Designing a minibinder against a Mesorhizobium DUF922 protein

The starting design was a 71-residue minibinder that lay along an exposed strand of its target, a DUF922 domain-containing protein from Mesorhizobium.

Target sequence: MLRGGDTDQLAKGQESDQRGNHLGHKHAWMFLLVNLALLGLGSREADARLRVTEKTEYFAVSGTSIAELLDSLRRAHSNFDAETHWDVSVNHTWRQSGKTCRMTSVDVSLKLTVLLPKLATKVPPDVQARWDKFLAGVIVHENGHVKLYKSTAKDLDRSLGALSRSCDVFLRDAAAVTQDGYKRMQKANDDYDAETDHGAKQGGTLF

Starting binder: MDLYEARDDAVEEIQRLIDDLDDVEASLNVRMRFSDGDPEPEELEIPFSMRDLDSDDPDDVDRFYFRVVRD

Predicted complex (target, then binder):
Amino acid sequence: MLRGGDTDQLAKGQESDQRGNHLGHKHAWMFLLVNLALLGLGSREADARLRVTEKTEYFAVSGTSIAELLDSLRRAHSNFDAETHWDVSVNHTWRQSGKTCRMTSVDVSLKLTVLLPKLATKVPPDVQARWDKFLAGVIVHENGHVKLYKSTAKDLDRSLGALSRSCDVFLRDAAAVTQDGYKRMQKANDDYDAETDHGAKQGGTLF
Amino acid sequence: MDLYEARDDAVEEIQRLIDDLDDVEASLNVRMRFSDGDPEPEELEIPFSMRDLDSDDPDDVDRFYFRVVRD
């Protein structure tokens, strides 16, 4: 039951009236995926998969001088680091046998949306050259973030896939592993920003 | 309202649903959305399903959905 005061999903009855007579059809699609996970039975670890989807979106930047381009960037987006959004989906299945719970599959999905500036105006050749260098540096920086999200998500995927516990603590421990994974993702990317001066050390600056 | 606390409450509810069962297959999907530079997620969705393997009905699967959106 949600306790956040937002109850949009709440049209559904809570007493598992979903256990009634119509639940069978909707439930079958979940277990088709579980059947595919059984193909990984050659190891003691759960089947673990990582999917990463990257989407690039552009916003227009206008001007003919460096100063004008900087003003346009500031108006559109004041902080390029704040332009990265990420959605994470951690799907895990487990088997309860008596009092023992064992992870059987883990699927971590990342959707990374990166906003990049794009010139909307024709600029003099010397301004264009500096823009091209700036944009190349921004792209290097964002690719660094993407690499870090991928590696930390892979670590989370592995940590969850190894989980086997008494069932009374299994879900608590899985939630803790996942939250620790999110913290490590954020920390790695924050440290990367600090070390690269938000990409400025990689050429991601118009100065 | 802390979305991690809401996630923990949902997990606790799920634990109660399965506490009395002996042989279960279950699936939990925790979906969160983050903005760069913000340590707190904006949105939480938790689809959950379980199948009591001692049930005589092979299609007897319980499904639940929890959703919390930050103001």

All structures and effects described here are a model's predictions, plausible but untested by experiment.

The binder's first strand and the adjoining loops, from Asp22 to Asp36, made a ladder of backbone hydrogen bonds with the target from Gly98 back to Thr84. Binder Ala26, Leu28 and Phe48 gathered around target Trp94. Alongside, the binder's first helix rested on a target helix: its Tyr4 met target Gln179 and Tyr182, its Arg7 met Ala175 and Gln179, and its Val11 and Ile14 covered Leu171.

1. The first candidate carried Phe34Ser, in the loop after the binder's first strand. The phenylalanine had packed against target Trp86, Val88 and Tyr182. Predicted affinity fell sharply. Serine kept the backbone pairing with Trp86 and added a hydrogen bond there, but reached neither of the other two, and binder Asp36 left target Thr84. In this setting, the extra bond probably could not repay the lost packing.

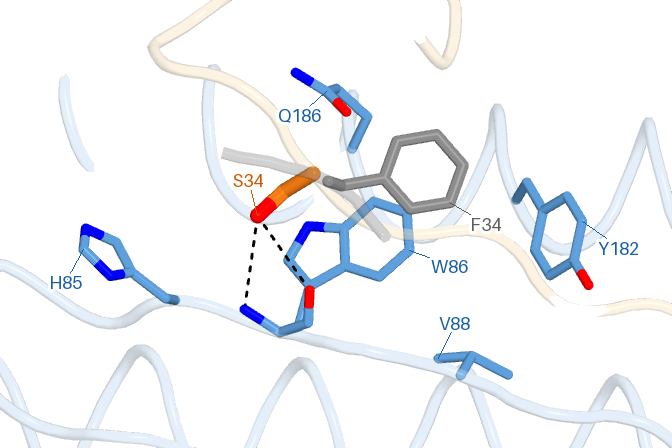
Phe34Ser, with the old side chain in gray, the new one in orange, and target residues including Trp86, Val88 and Tyr182 in blue. These views use one predicted model apiece and draw its polar contacts as dashes; a bond that most other predictions lack is treated as absent in the text.

2. Ser27Phe replaced a first-strand serine that hydrogen-bonded to target Asn91 and touched Thr93. This candidate was predicted to bind much more weakly than the starting design, still the incumbent. The ring leaned on Asn91, both original interactions disappeared, and the binder shifted. A small hydroxyl seemed better suited to these polar neighbours.

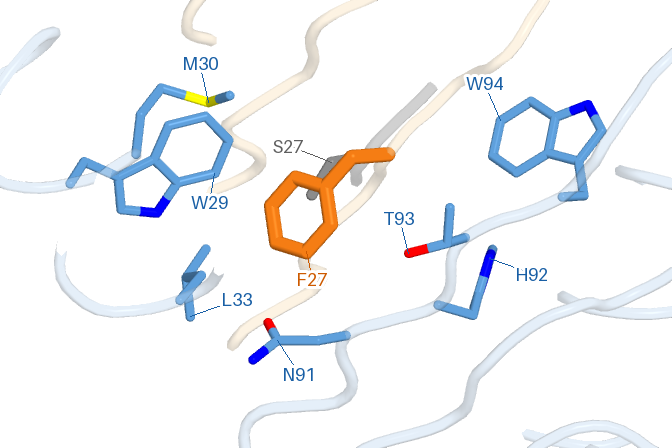
Ser27Phe, shown with target residues including Asn91, Thr93 and Trp94.

3. Phe34Asp put a carboxylate in place of the ring that touched target Trp86, Val88 and Tyr182. The mutation was expected to hurt. Aspartate contacted target His85 and bonded to the Trp86 backbone, but, like serine, gave up Val88 and Tyr182. Uncompensated loss of nonpolar contact was again a plausible cause.

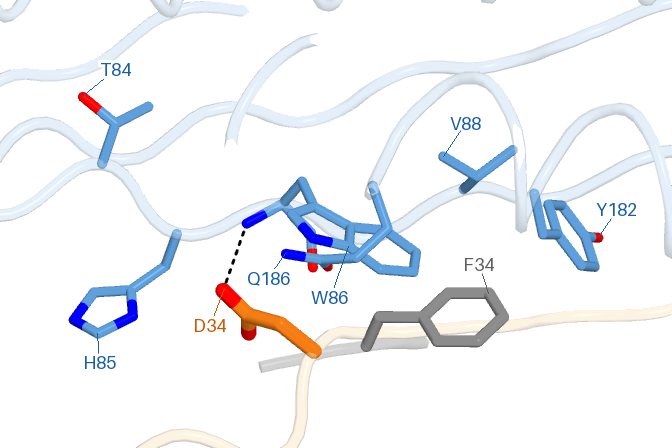
Phe34Asp, with target His85, Trp86, Val88 and Tyr182 among the residues drawn.

4. Arg51Trp changed a second-strand residue that had no lasting contact with the target. It was predicted to be severely damaging. Tryptophan found no partner either, while the binder moved and its Val24 stopped packing against target Gln96. The contacts did not explain so large an effect.

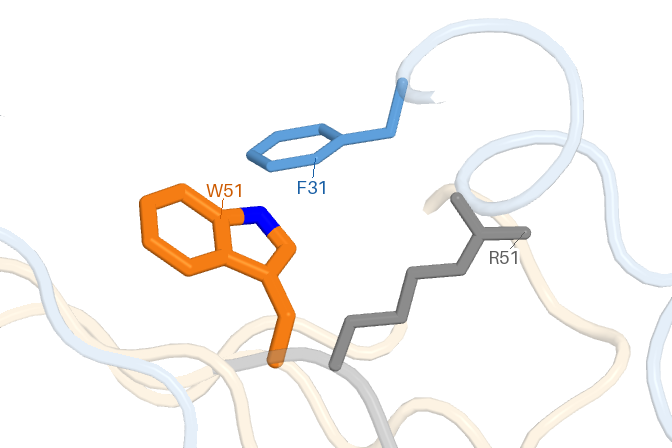
Arg51Trp, shown with target Phe31.

5. Glu25Phe and Asp36Phe came together. Binder Glu25 had grazed target Trp94, while Asp36 paired with the backbone of target Thr84 and sat near the like charge of Asp193. Predicted binding was far worse than the incumbent's. The candidate could not be placed reliably, so its contacts were unknown and neither mutation could be singled out.

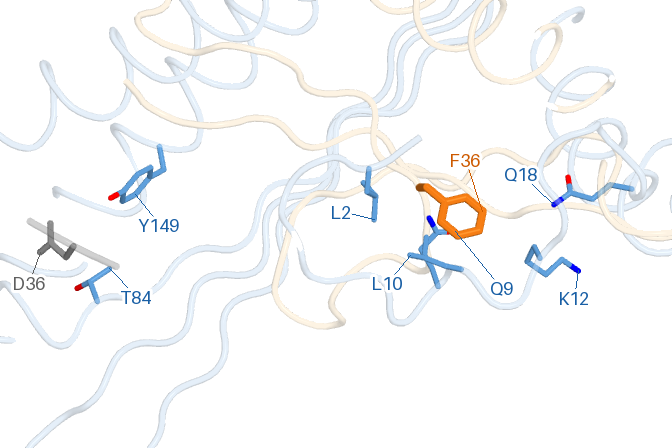
Asp36Phe, with the candidate laid onto the incumbent's pose and target residues including Leu10, Gln18 and Thr84.

6. Ala6Asp introduced a charge into the first helix, where alanine made no regular target contact. Predicted affinity dropped steeply. Aspartate also stayed off the target, but the binder shifted, breaking the bond from its Arg7 to target Gln179. Aspartate favors helices less than alanine does, so it may have unsettled this one.

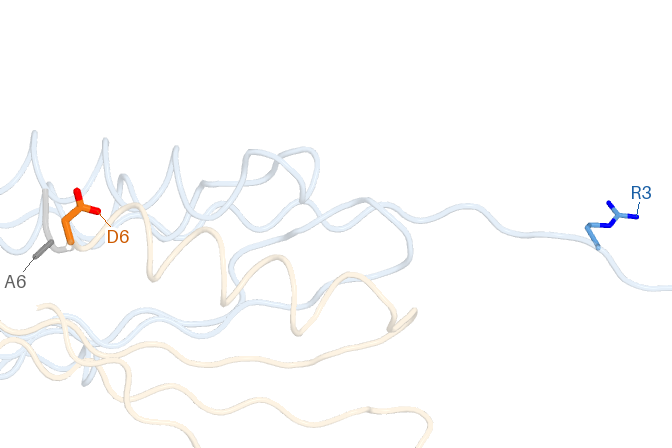
Ala6Asp, shown with target Arg3.

7. Val61His altered a loop residue with no consistent partner on the target. It was predicted to be tolerated, leaving binding about unchanged, and was not carried forward. Histidine only brushed target Trp29 and Met30, probably too lightly to matter.

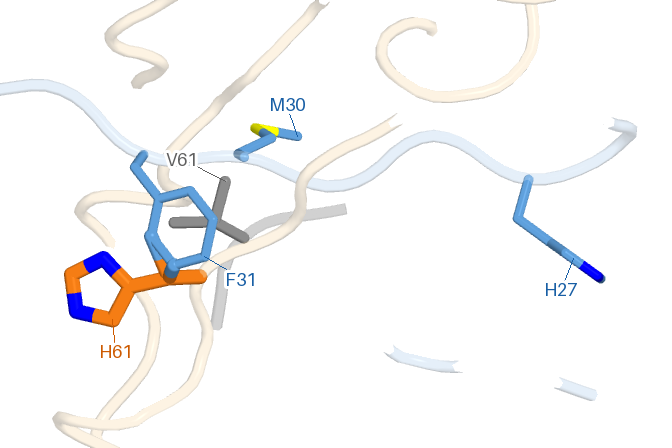
Val61His, shown with target His27, Met30 and Phe31.

8. Asp23Glu lengthened an acidic side chain at the start of the first strand, where aspartate formed a salt bridge with target Arg95. The candidate was predicted to bind more tightly and became the incumbent. Glutamate instead lay against target Ser97 and hydrogen-bonded to it. As the binder shifted, its Arg31 gained a salt bridge with target Asp87, although Phe34 lost some packing. The longer reach may have allowed a better set of polar contacts.

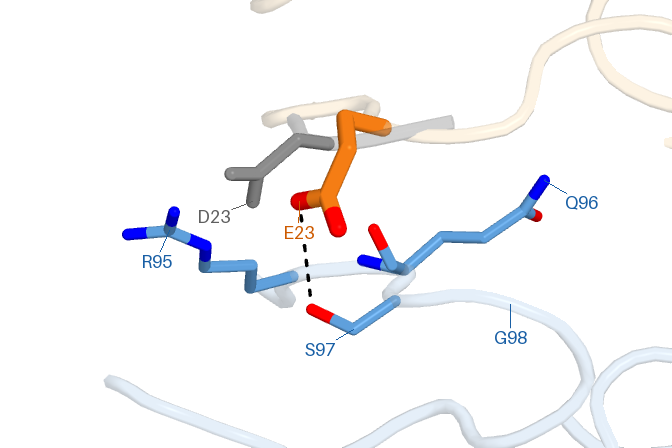
Asp23Glu, shown with target Arg95, Gln96, Ser97 and Gly98.

9. Glu23Asn and Val30Leu were made on this new incumbent, in which Glu23 bonded to target Ser97 and Val30 paired with the backbone of target Val90. Together they were expected to hurt considerably. Asparagine scarcely reached Gln96 and Ser97, leucine added contact with target Thr178, and binder Arg31 lost its salt bridge. The polar losses may have outweighed the new packing, but the two mutations were not tested separately.

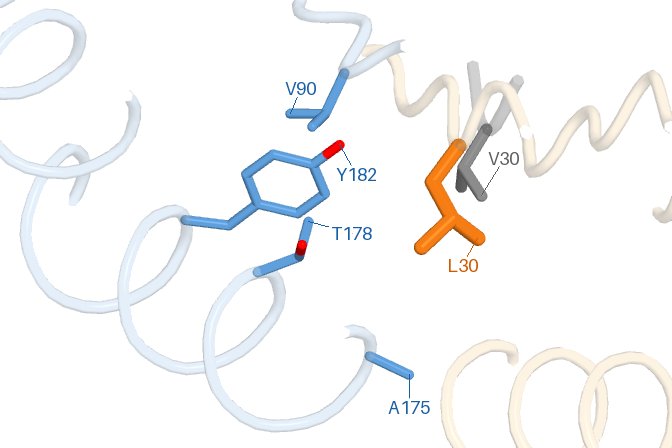
Val30Leu, shown with target Val90, Ala175, Thr178 and Tyr182.

10. Glu40Gly removed a loop side chain that had no persistent target contact. Predicted affinity rose, and the mutation joined Glu23 in the incumbent. Glycine merely skimmed target Gln186, but binder Arg33 gained contact with target His85 and took over the Asp87 salt bridge from Arg31, while binder Phe34 regained target Val88. Glycine's backbone freedom perhaps let the preceding residues settle more closely.

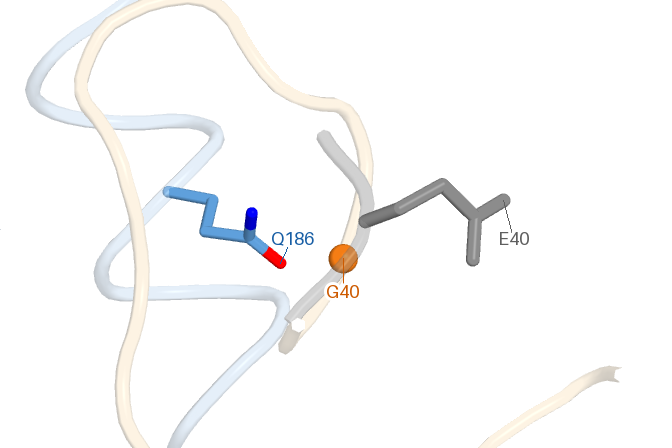
Glu40Gly, shown with target Gln186.

11. Phe34Met and Phe48Ala replaced two aromatic residues at once. The first had touched target Trp86, Val88, Tyr182 and Gln186, and the second target Trp94. The pair was predicted to be highly damaging. No dependable bound arrangement emerged; removing rings from two separate patches might have weakened the interface, the binder's own fold, or both.

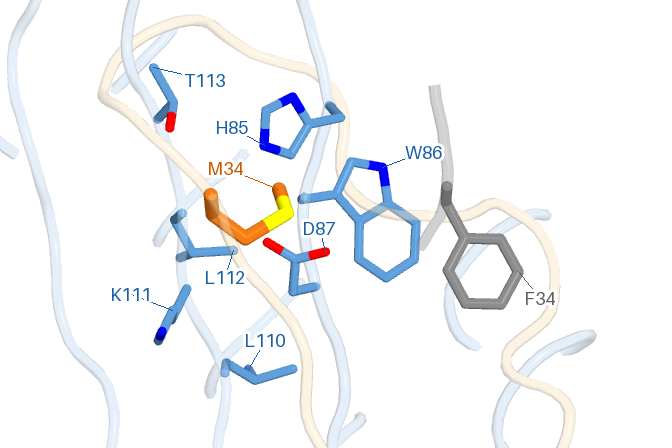
Phe34Met, with the candidate laid onto the incumbent's pose and target residues including His85, Trp86 and Asp87.

12. Arg33Tyr was combined with Gly40Leu. The arginine had hydrogen-bonded to target His85 and formed a salt bridge with Asp87, while the glycine lay just within reach of Gln186. This candidate was predicted to bind far worse. Tyrosine rested on Asp87 with no charge to offer, and leucine met target Tyr182 and Lys183. Binder Tyr4 lost Tyr182, and Arg7 its bond to target Gln179. Either the missing salt bridge or crowding near the helix could have been responsible.

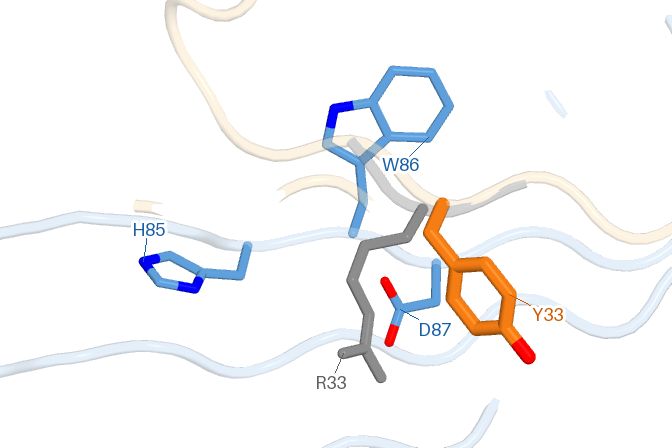
Arg33Tyr, shown with target His85, Trp86 and Asp87.

13. The next candidate paired Arg7Lys with Gly40Leu. The arginine had packed against target Ala175 and bonded to its backbone and to Gln179; the glycine had only glanced off Gln186. Predicted affinity fell a long way. Neither new residue held on to the target, and binder Tyr4 slipped off Gln179 and Tyr182. Lysine may have been unable to reproduce arginine's multiple hydrogen bonds, though Leu40, shared with the previous candidate, was also suspect.

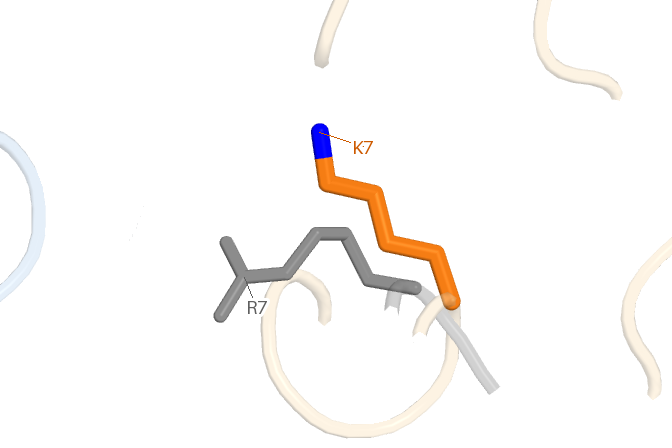
Arg7Lys, with the old binder laid onto the new pose and no target residue near enough to draw.

14. Arg7Phe and Phe34Ser changed the helix and the loop together. Arg7 had engaged target Ala175 and Gln179, and Phe34 target Trp86, Val88, Tyr182 and Gln186. The combination was predicted to be advantageous, and both mutations entered the incumbent. Phe7 spread across Ala175, Thr178 and Gln179, while Ser34 bonded to the Trp86 backbone. Binder Tyr4, Asp8 and Val11 gained contacts with target Lys183, Gln179 and Ala175, respectively, although Arg33 lost its salt bridge. Since Phe34Ser alone had fared badly in the starting design, a better-seated helix may have made the loop's ring dispensable, but neither mutation was isolated in this background.

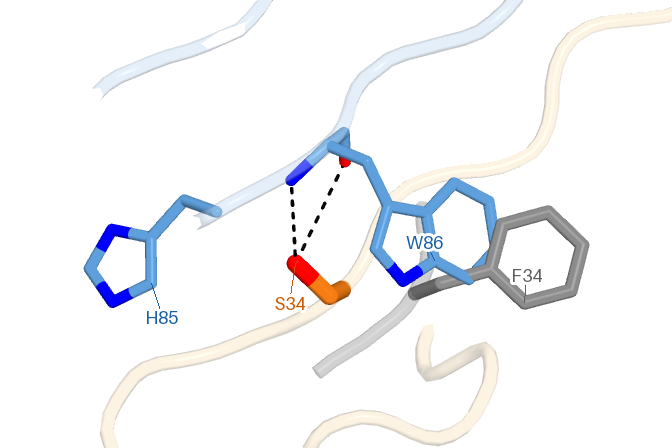
Phe34Ser beside target His85 and Trp86, with the old binder laid onto the new pose.

15. Phe7Ile exchanged the ring lying on target Ala175, Thr178 and Gln179 for a smaller, branched side chain. The candidate was predicted to bind more weakly, and the incumbent stayed. Isoleucine kept Ala175 and Gln179 but missed Thr178, and binder Val11 lost Ala175. This suggested that the ring's breadth mattered beyond simple hydrophobicity.

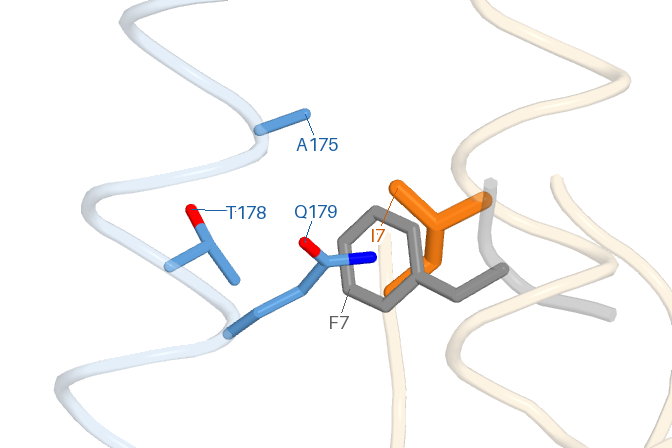
Phe7Ile, shown with target Ala175, Thr178 and Gln179.

The best design overall was candidate 14, carrying Arg7Phe, Asp23Glu, Phe34Ser and Glu40Gly. It was predicted to bind far better than the starting design, with a confidently modelled interface.

Final binder: MDLYEAFDDAVEEIQRLIDDLDEVEASLNVRMRSSDGDPGPEELEIPFSMRDLDSDDPDDVDRFYFRVVRD

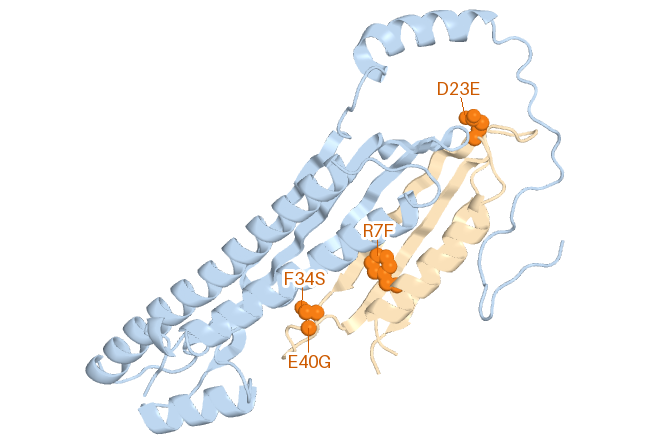
The final complex, with the target in pale blue, the binder in pale orange and the side chains that differ from the start as orange spheres.

The predictions favored a binder that held both the target's exposed strand and its neighbouring helix. Backbone pairing through binder positions 22 to 34 formed the base, with nonpolar Ala26, Leu28 and Phe48 around target Trp94, and Val30 and Met32 against target Tyr182. On the binder's helix, they favored a broad aromatic ring at position 7, accompanied by the unchanged Tyr4 and by Val11 and Ile14 over target Leu171. Elsewhere they preferred glutamate at 23, which finally reached both target Arg95 and Ser97, a small hydrogen-bonding residue at 27, and glycine at 40.

Binder position 34 depended on context: serine served alongside Phe7, whereas trading the ring for a small polar residue on its own lowered predicted affinity. The predictions also argued against aspartate at 6 and bulky aromatics at 27 or 51. Less certainly, because they appeared only in paired mutations, leucine at 40 and loss of the ring at 48 were changes to avoid.